# Questions at the Interface: A Minibinder for a Sigma-70 Family Factor

The target is the Sigma-70 family RNA polymerase sigma factor from Thermomicrobiales bacterium, and the binder is a 66-residue minibinder.

Target sequence: MQHNGIEPAREDDAIVAAACVHPEAFAPLYEKYSVPVYRWFYRETGHADVAADLTAQVFVQALQHLHRYQPQRQASFRSWLYAIARNLLRDQWRRYRPFVSPPEMIDSSPGPEEIAVHRSEMDALRAALDLLPERQREIVELRLSGLSMREIAEIQGTSEDAVKTAQSRAFKTLRTHLREGVTP

Starting binder, the first template: MDEQLEVDKDLIELLAQLYLYPGSKDPEKYIKKIKEIIEKYADKFPSSFKEKWEKMLEEAKKYLKK

In silico complex, binder last:
């Protein structure tokens, strides 16, 4: 059971406030979130270069709009940041024509070493994620990135109960398909 | 490999200087530093590195014009 529901946003809120006065204080937020955001984009797009570009865009947009972050109105800085990431991912899909054939396999461009080591596991997970309705897949992806149900509900504009129900359905489906694909 | 991550972090820090201190600050020195880093590493990293950060710099320059 993941325990990423701890509120790291309270620590982040101080860092955001500091960055608004001392821009160099923004670096810890980039260090904390760049890899998880990149990994989400990579799972969604299958292309290392696309994932890296979207990751940079997230942080540039975060800088553009940092003064709009309101800790009392937002579940966390993390959920605020991932909302930006979600919008960019949806923009990416509108910009890319489906006509362009995806690579047969995961893009072999330089990327995180653990992605290369876990290629067959990533293929199985991606195939199982593709079986989910889009909203359920997104919930699983955001849970894998460590977001809480409250944070996901905020990003999707829905209730925590709706997220819990959709997550339960999604994990049941994933558990069934990943177990059937394993030969222990 | 970690070098590109450190360079990306340095570029984000310089962009933070452009976005988070509008007004009488000297944005030209940060623009110049960003350009210098992009050119310094353009041949060392994949070609997408230069395209990505030039795009990000141009976006920052448009933001500053407002």
């Amino acid at each position: 059971m993941q325990h990423n529901g701890i509120e790291p946003a309270r620590e982040d809120d101080a860092i955001v406030a500091a960055a608004c006065v001392h821009p160099e204080a923004f670096a810890p937020l980039y260090e904390k979130y760049s890899v998880p955001v990149y990994r989400w984009f990579y799972r969604e797009t299958g292309h290392a270069d696309v994932a890296a570009d979207l990751t940079a865009q997230v942080f540039v947009q975060a800088l553009q709009h940092l003064h709009r972050y309101q800790p009392q109105r937002q579940a966390s800085f993390r959920s605020w940041l991932y909302a930006i990431a979600r919008n960019l991912l949806r923009d990416q899909w509108r910009r890319y024509r489906p006509f362009v054939s995806p690579p047969e396999m995961i893009d072999s461009s330089p990327g995180p070493e653990e992605i290369a080591v876990h290629r067959s596991e990533m293929d199985a997970l991606r195939a199982a994620l593709d079986l989910l309705p889009e909203r359920q897949r997104e919930i699983v992806e955001l849970r894998l990135s460590g977001l809480s149900m409250r944070e996901i509900a905020e990003i999707q504009g829905t209730s925590e109960d709706a997220v819990k129900t959709a997550q339960s359905r999604a994990f049941k489906t994933l558990r069934t398909h990943l177990r059937e694909g394993v030969t222990p | 490999m970690d070098e590109q991550l450190e360079v990306d972090k340095d570029l984000i820090e310089l962009l933070a200087q452009l976005y988070l201190y509008p007004g009488s600050k000297d944005p030209e020195k940060y623009i110049k530093k960003i350009k210098e880093i992009i050119e310094k590493y353009a041949d060392k990293f994949p070609s997408s590195f230069k395209e990505k950060w030039e795009k990000m710099l141009e976006e920052a320059k448009k933001y500053l014009k407002k």

Every structure and every binding effect below is computed from models, not measured, so read each as a prediction.

## 1. A16E with Y63S

In the template, the binder's A16 sits on helix 1 against the target's P23 and L63, and Y63, on helix 3, rests on the target's Q64. The mutant carries A16E and Y63S together. Claim: it is a better binder than the template. Agree or disagree?

Prediction: Disagree; it binds far worse. The template stays as it is. The model finds no pose it can trust, so there are no new contacts to read. A likely reason is that glutamate brings a charge to a greasy spot, while serine gives up tyrosine's ring. The pair can't be separated here.

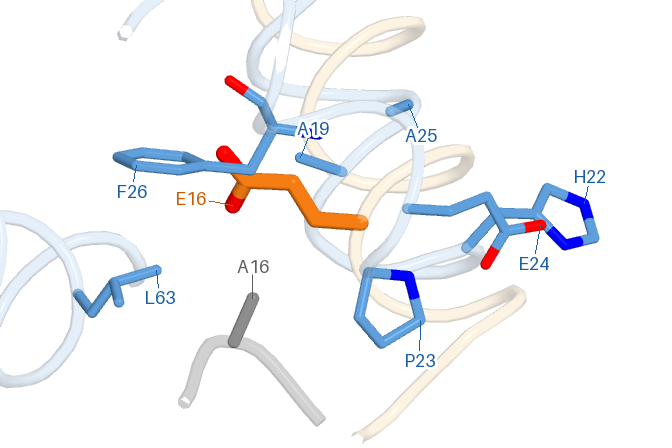
Close-up of A16E laid onto the template's pose, near the target's P23 and L63; the old side chain is gray, the new one orange and the target's residues blue. These views use one predicted model apiece and draw its polar contacts as dashes; only those that persist from model to model count as bonds in the text.

## 2. L15I with Y63Q

The binder's L15, on helix 1, only grazes the target's V60 and L63. Y63 again starts out against Q64. In which direction does L15I plus Y63Q push binding?

Prediction: Downward, and by a wide margin, so the template is kept. Again the modelled complex does not settle. Glutamine lacks tyrosine's aromatic ring, which may matter, but isoleucine is as greasy as leucine and much the same size. The contacts don't explain so large a drop.

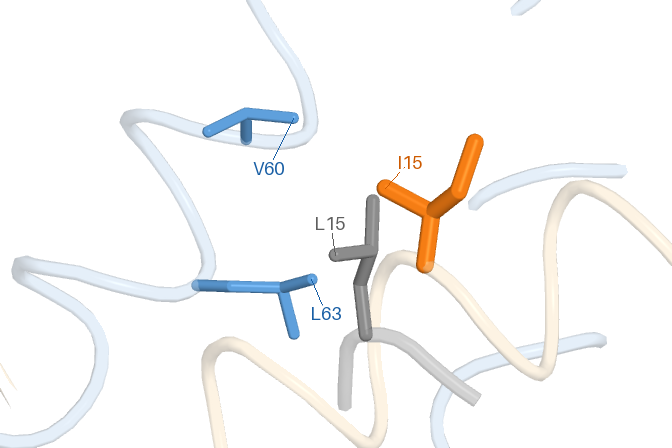
Close-up of L15I laid onto the template's pose, with the target's V60 and L63.

## 3. Y21M with Y63L

The binder's Y21 lies in the loop after helix 1, lightly touching the target's C20, V21 and P23. Y63 is on Q64, as before. Explain whether the Y21M, Y63L mutant gains or loses affinity for the target compared with the template.

Prediction: It loses a great deal of affinity, and the template stands. No reliable placement emerges. Both edits trade an aromatic, partly polar side chain for a purely greasy one, which may be the trouble, though either edit could be responsible.

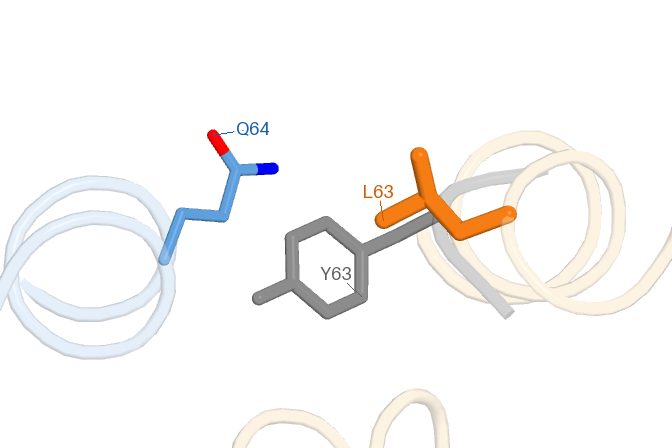
Close-up of Y63L laid onto the template's pose, with the target's Q64.

## 4. I12E

The binder's I12, on helix 1, packs against two aromatic target residues, F26 and Y30. Say we engineer I12E into the binder, alone. Gain, loss, or no real change in binding?

Prediction: Loss, a plain one, and the template is unchanged. This time there is a pose to inspect, but a different one: E12 now lies against the target's R39 and forms salt bridges with R39 and R43. The glutamate finds opposite charges, yet these probably don't repay the greasy contact that isoleucine made.

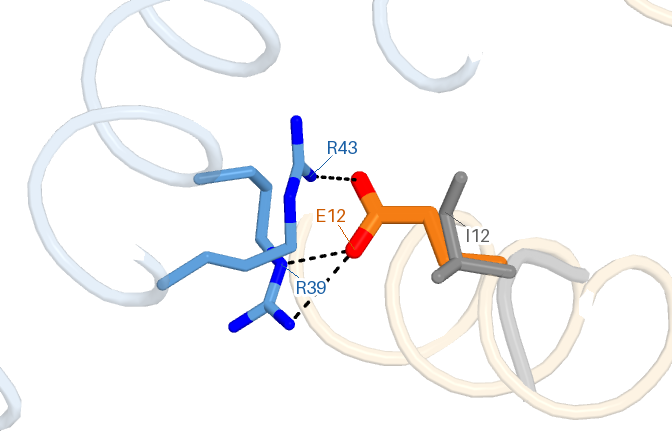
Close-up of I12E with the old binder laid onto the new pose, showing the target's R39 and R43.

## 5. L15I with Q17R

Here L15I returns with a different partner. L15 still only brushes V60 and L63, while the binder's Q17, also on helix 1, packs on the target's P23. Would L15I plus Q17R likely compromise the hold of the binder on the target?

Prediction: Yes, severely, so neither edit is kept. The model gives no dependable pose. Arginine is larger than glutamine and adds a positive charge, either of which could disturb the fit, but the contacts don't single out a cause. L15I has now appeared in two poor mutants, each time in company.

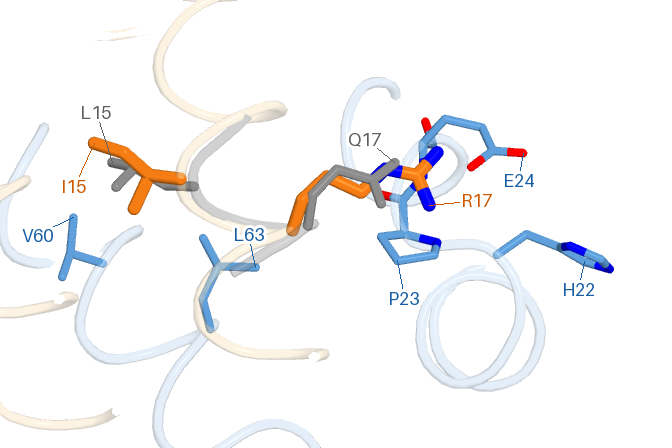
Close-up of Q17R and L15I laid onto the template's pose, with the target's P23, V60 and L63.

## 6. Q17H with M56A

Q17 starts on the target's P23. The binder's M56, on helix 3, packs on the target's A56, Q57 and V60. What does Q17H plus M56A do to the strength of the complex?

Prediction: It strengthens it. Both edits are carried into a new template. H17 stays on P23, while the binder's A56 keeps only V60. Elsewhere I12 gains F59, V60 and L63, whereas Y19 gives up V60 and Y63 gives up Q64. The smaller alanine may leave room for the binder to settle differently, but the gain belongs to the pair.

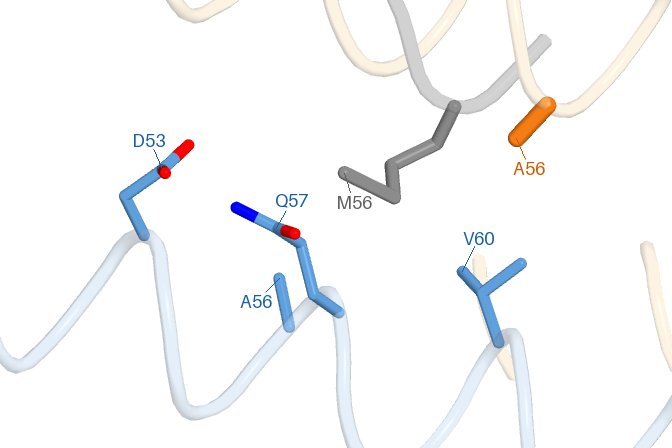
Close-up of M56A, with the target's D53, A56, Q57 and V60.

## 7. E13I with K52M

The binder's E13, on helix 1, packs on the target's A27 but lies close to E31, which has the same charge. K52, on helix 3, touches the target's D53 and A56 and forms a salt bridge with D53. Claim: the E13I, K52M mutant is a better binder than the template. Agree or disagree?

Prediction: Disagree; it binds far worse, and the template holds. There is no confident model to examine. Methionine is uncharged and can't keep the salt bridge to D53, a plausible cause, though the edits were made together.

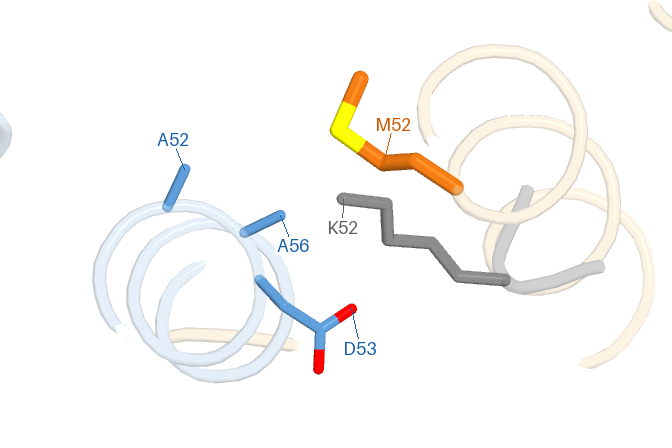
Close-up of K52M laid onto the template's pose, with the target's A52, D53 and A56.

## 8. L15V

L15 still makes only slight contact with V60 and L63. Now it changes by itself. In which direction does L15V push binding?

Prediction: Downward, strongly, and the template remains. The predicted complex loses its definite pose. Such slight target contacts don't account for so large an effect. Perhaps this leucine matters to the packing of the binder itself, which a list of target contacts would not show.

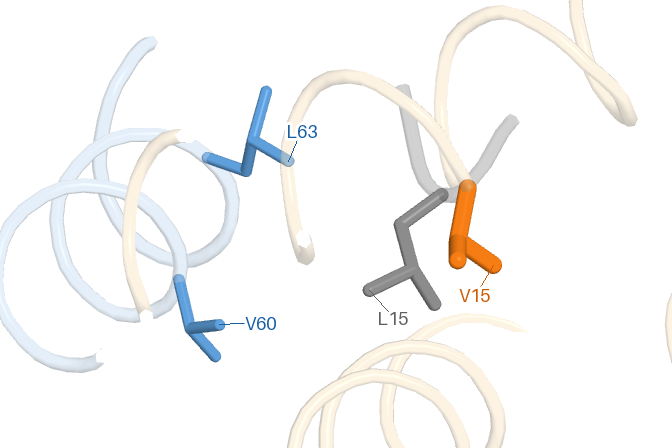
Close-up of L15V laid onto the template's pose, with the target's V60 and L63.

## 9. D8N with H17Y

The binder's D8, on helix 1, just reaches the target's Y30, A52 and A56. H17, inherited from the present template, packs on P23. Explain whether the D8N, H17Y mutant gains or loses affinity compared with the template.

Prediction: It loses affinity, by a large amount, so D8 and H17 stay. No trustworthy arrangement comes out of the model. Asparagine removes a negative charge and tyrosine enlarges the side chain at 17, but nothing in the contacts says which matters more.

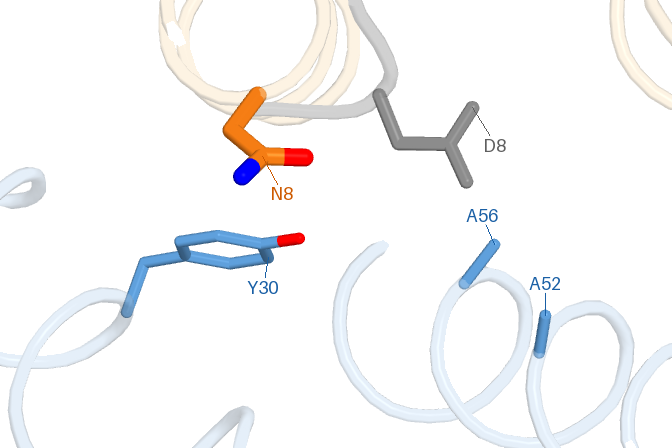
Close-up of D8N laid onto the template's pose, with the target's Y30, A52 and A56.

## 10. L15M

One more edit at L15, with its light touch on V60 and L63. Say we engineer L15M into the binder. Gain, loss, or no real change?

Prediction: Loss, and a large one; the template keeps its leucine. Once more the pose is not dependable. Methionine is greasy and no smaller than leucine, so lost size or greasiness can't be the whole story. The leucine's particular shape may be what counts.

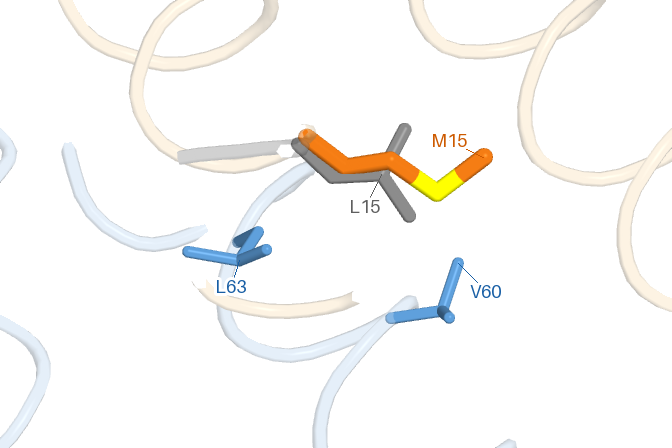
Close-up of L15M laid onto the template's pose, with the target's V60 and L63.

## 11. A16L with Y21K

A16 packs on the target's P23 and L63, and in this template Y21 packs on V21 and P23. Would A16L plus Y21K likely compromise the hold of the binder on the target?

Prediction: Yes, badly, and the template is left alone. The model can't place the mutant with confidence. Leucine may be too bulky where alanine fits, and lysine lacks the ring that Y21 lays on greasy neighbors. Either could contribute.

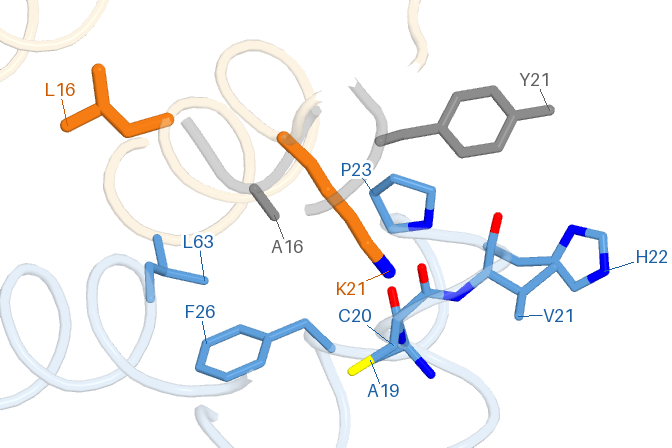
Close-up of Y21K and A16L laid onto the template's pose, with the target's V21, P23 and L63.

## 12. L5F with E13I

The binder's L5, near the start of helix 1, packs on the target's A52. E13 is again on A27, near the like-charged E31. What does L5F plus E13I do to the strength of the complex?

Prediction: It strengthens it, and both edits enter the new template. F5 now packs on V35 and Y38, and I13 on E24, F26 and A27, while I12 lets go of L63. Greasy side chains probably suit these surroundings better, and I13 no longer sets a negative charge near E31. Credit is shared.

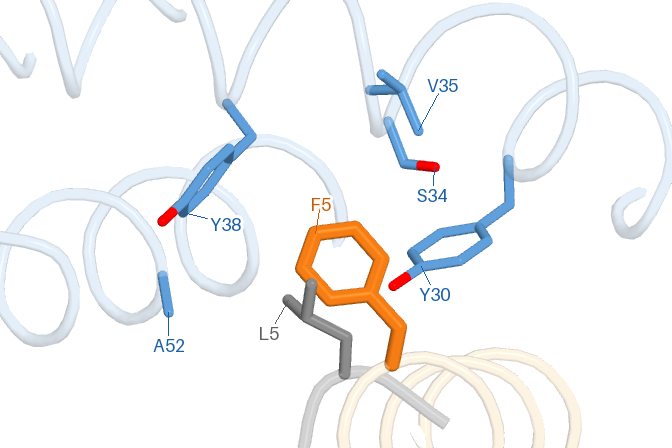
Close-up of L5F, with the target's Y30, V35, Y38 and A52.

## 13. Q4R

The binder's Q4, on helix 1, has no steady contact with the target. Claim: the Q4R mutant is a better binder than the template. Agree or disagree?

Prediction: Agree, it binds better, and this lone edit joins the template. R4 packs on A52 and forms a salt bridge with the target's D53. M1 also gains Y38, and L15 now packs properly on V60 and L63. The likely reason is charge: a positive side chain meets a negative one where glutamine had offered nothing steady.

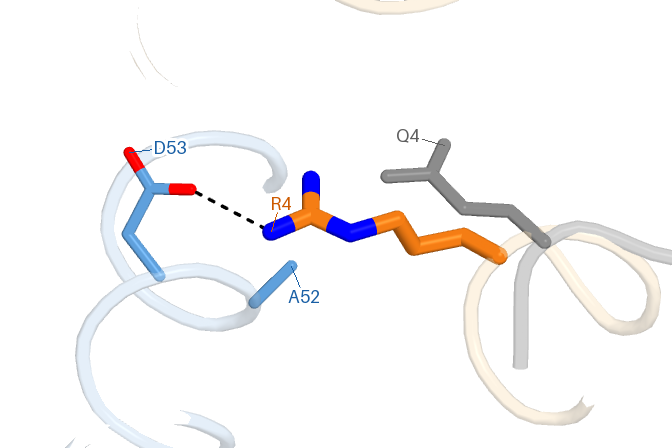
Close-up of Q4R, with the target's A52 and D53.

## 14. K9H

The binder's K9, on helix 1, packs on the target's Y30 and E31 and forms a salt bridge with E31. In which direction does K9H push binding?

Prediction: Nowhere; it stays about level, and the template keeps K9. H9 remains on Y30 and exchanges the salt bridge for a hydrogen bond to E31, while M1 loses Y38. Histidine probably preserves enough of the polar link to E31 to break even.

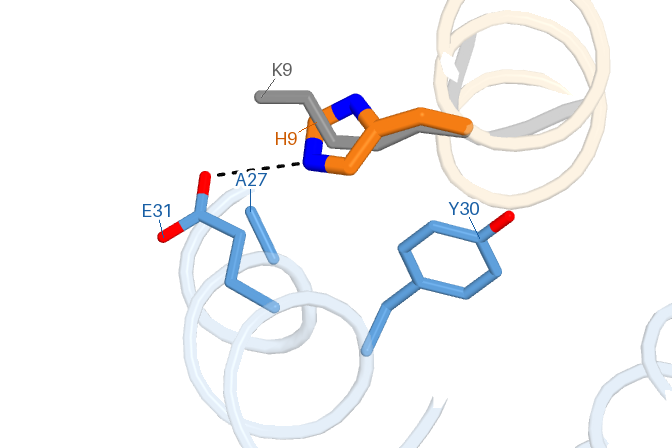
Close-up of K9H, with the target's A27, Y30 and E31.

## 15. M1I with A56F

The binder's M1 packs on the target's Y38 and A52, and its A56, the product of an earlier edit, packs on V60. Explain whether the M1I, A56F mutant gains or loses affinity compared with the template.

Prediction: It loses affinity heavily, so the template is unchanged. No secure pose is found. Phenylalanine may be too large for a place where alanine sits comfortably, but M1I could share the blame.

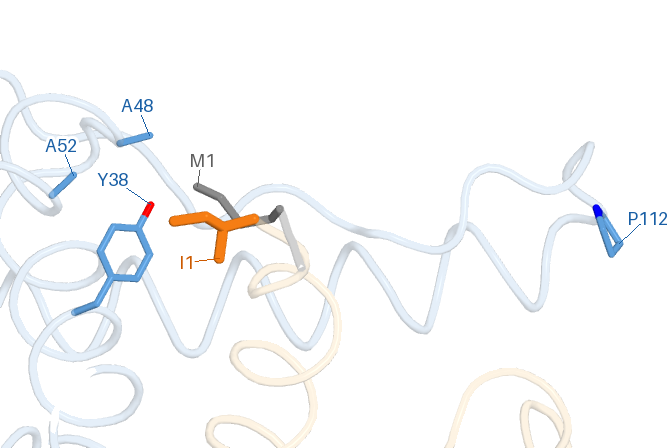
Close-up of M1I, with the target's Y38, A48, A52 and P112.

## The final design

The last template is the overall best. It carries Q4R, L5F, E13I, Q17H and M56A, and is predicted to bind far better than the starting binder.

Final binder: MDERFEVDKDLIILLAHLYLYPGSKDPEKYIKKIKEIIEKYADKFPSSFKEKWEKALEEAKKYLKK

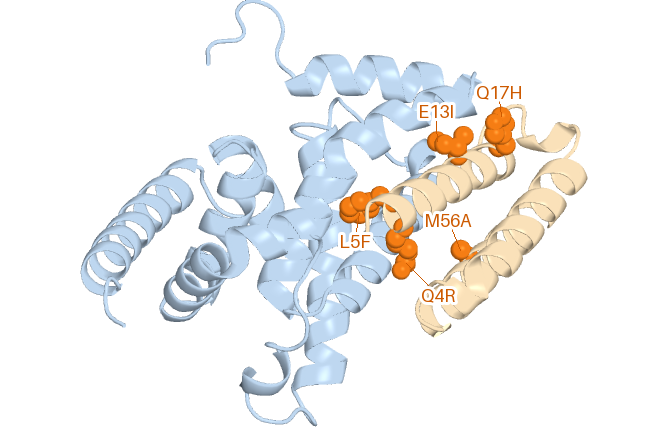
The whole final complex, with the target pale blue, the binder pale orange and the side chains that differ from the start shown as orange spheres.

## What this target wants from a binder

The predictions favor a binder whose helix 1 carries most of the interface. Its greasy face matters: I12 lies among F26, Y30, F59 and V60, and a glutamate there costs binding even when it finds arginines. Isoleucine at 13 and phenylalanine at 5 look favorable, though they arrived together. L15 is best left as leucine, since valine and methionine each fail alone.

Around that face, charge should match the target's acids. Arginine at 4 is the clearest case, pairing with D53. Position 9 wants a partner for E31, and lysine or histidine serves about equally. K52 also touches D53 and is probably worth keeping, since E13I fared badly beside K52M but well beside L5F.

Other lessons are more tentative because the edits came in pairs. Small alanines at 16 and 56 seem preferable to the larger side chains tried there. Histidine at 17 sits well by P23, and in the final model also hydrogen-bonds to E24; arginine and tyrosine appeared only in poor mutants. Tyrosine at 21 and 63 is the cautious choice, although Y63's contact with Q64 is lost in a better design, so that contact itself seems dispensable.

What to avoid, then, is a charge buried among greasy neighbors, extra bulk where alanine fits, and casual swaps at L15, where even similar side chains are predicted to fail.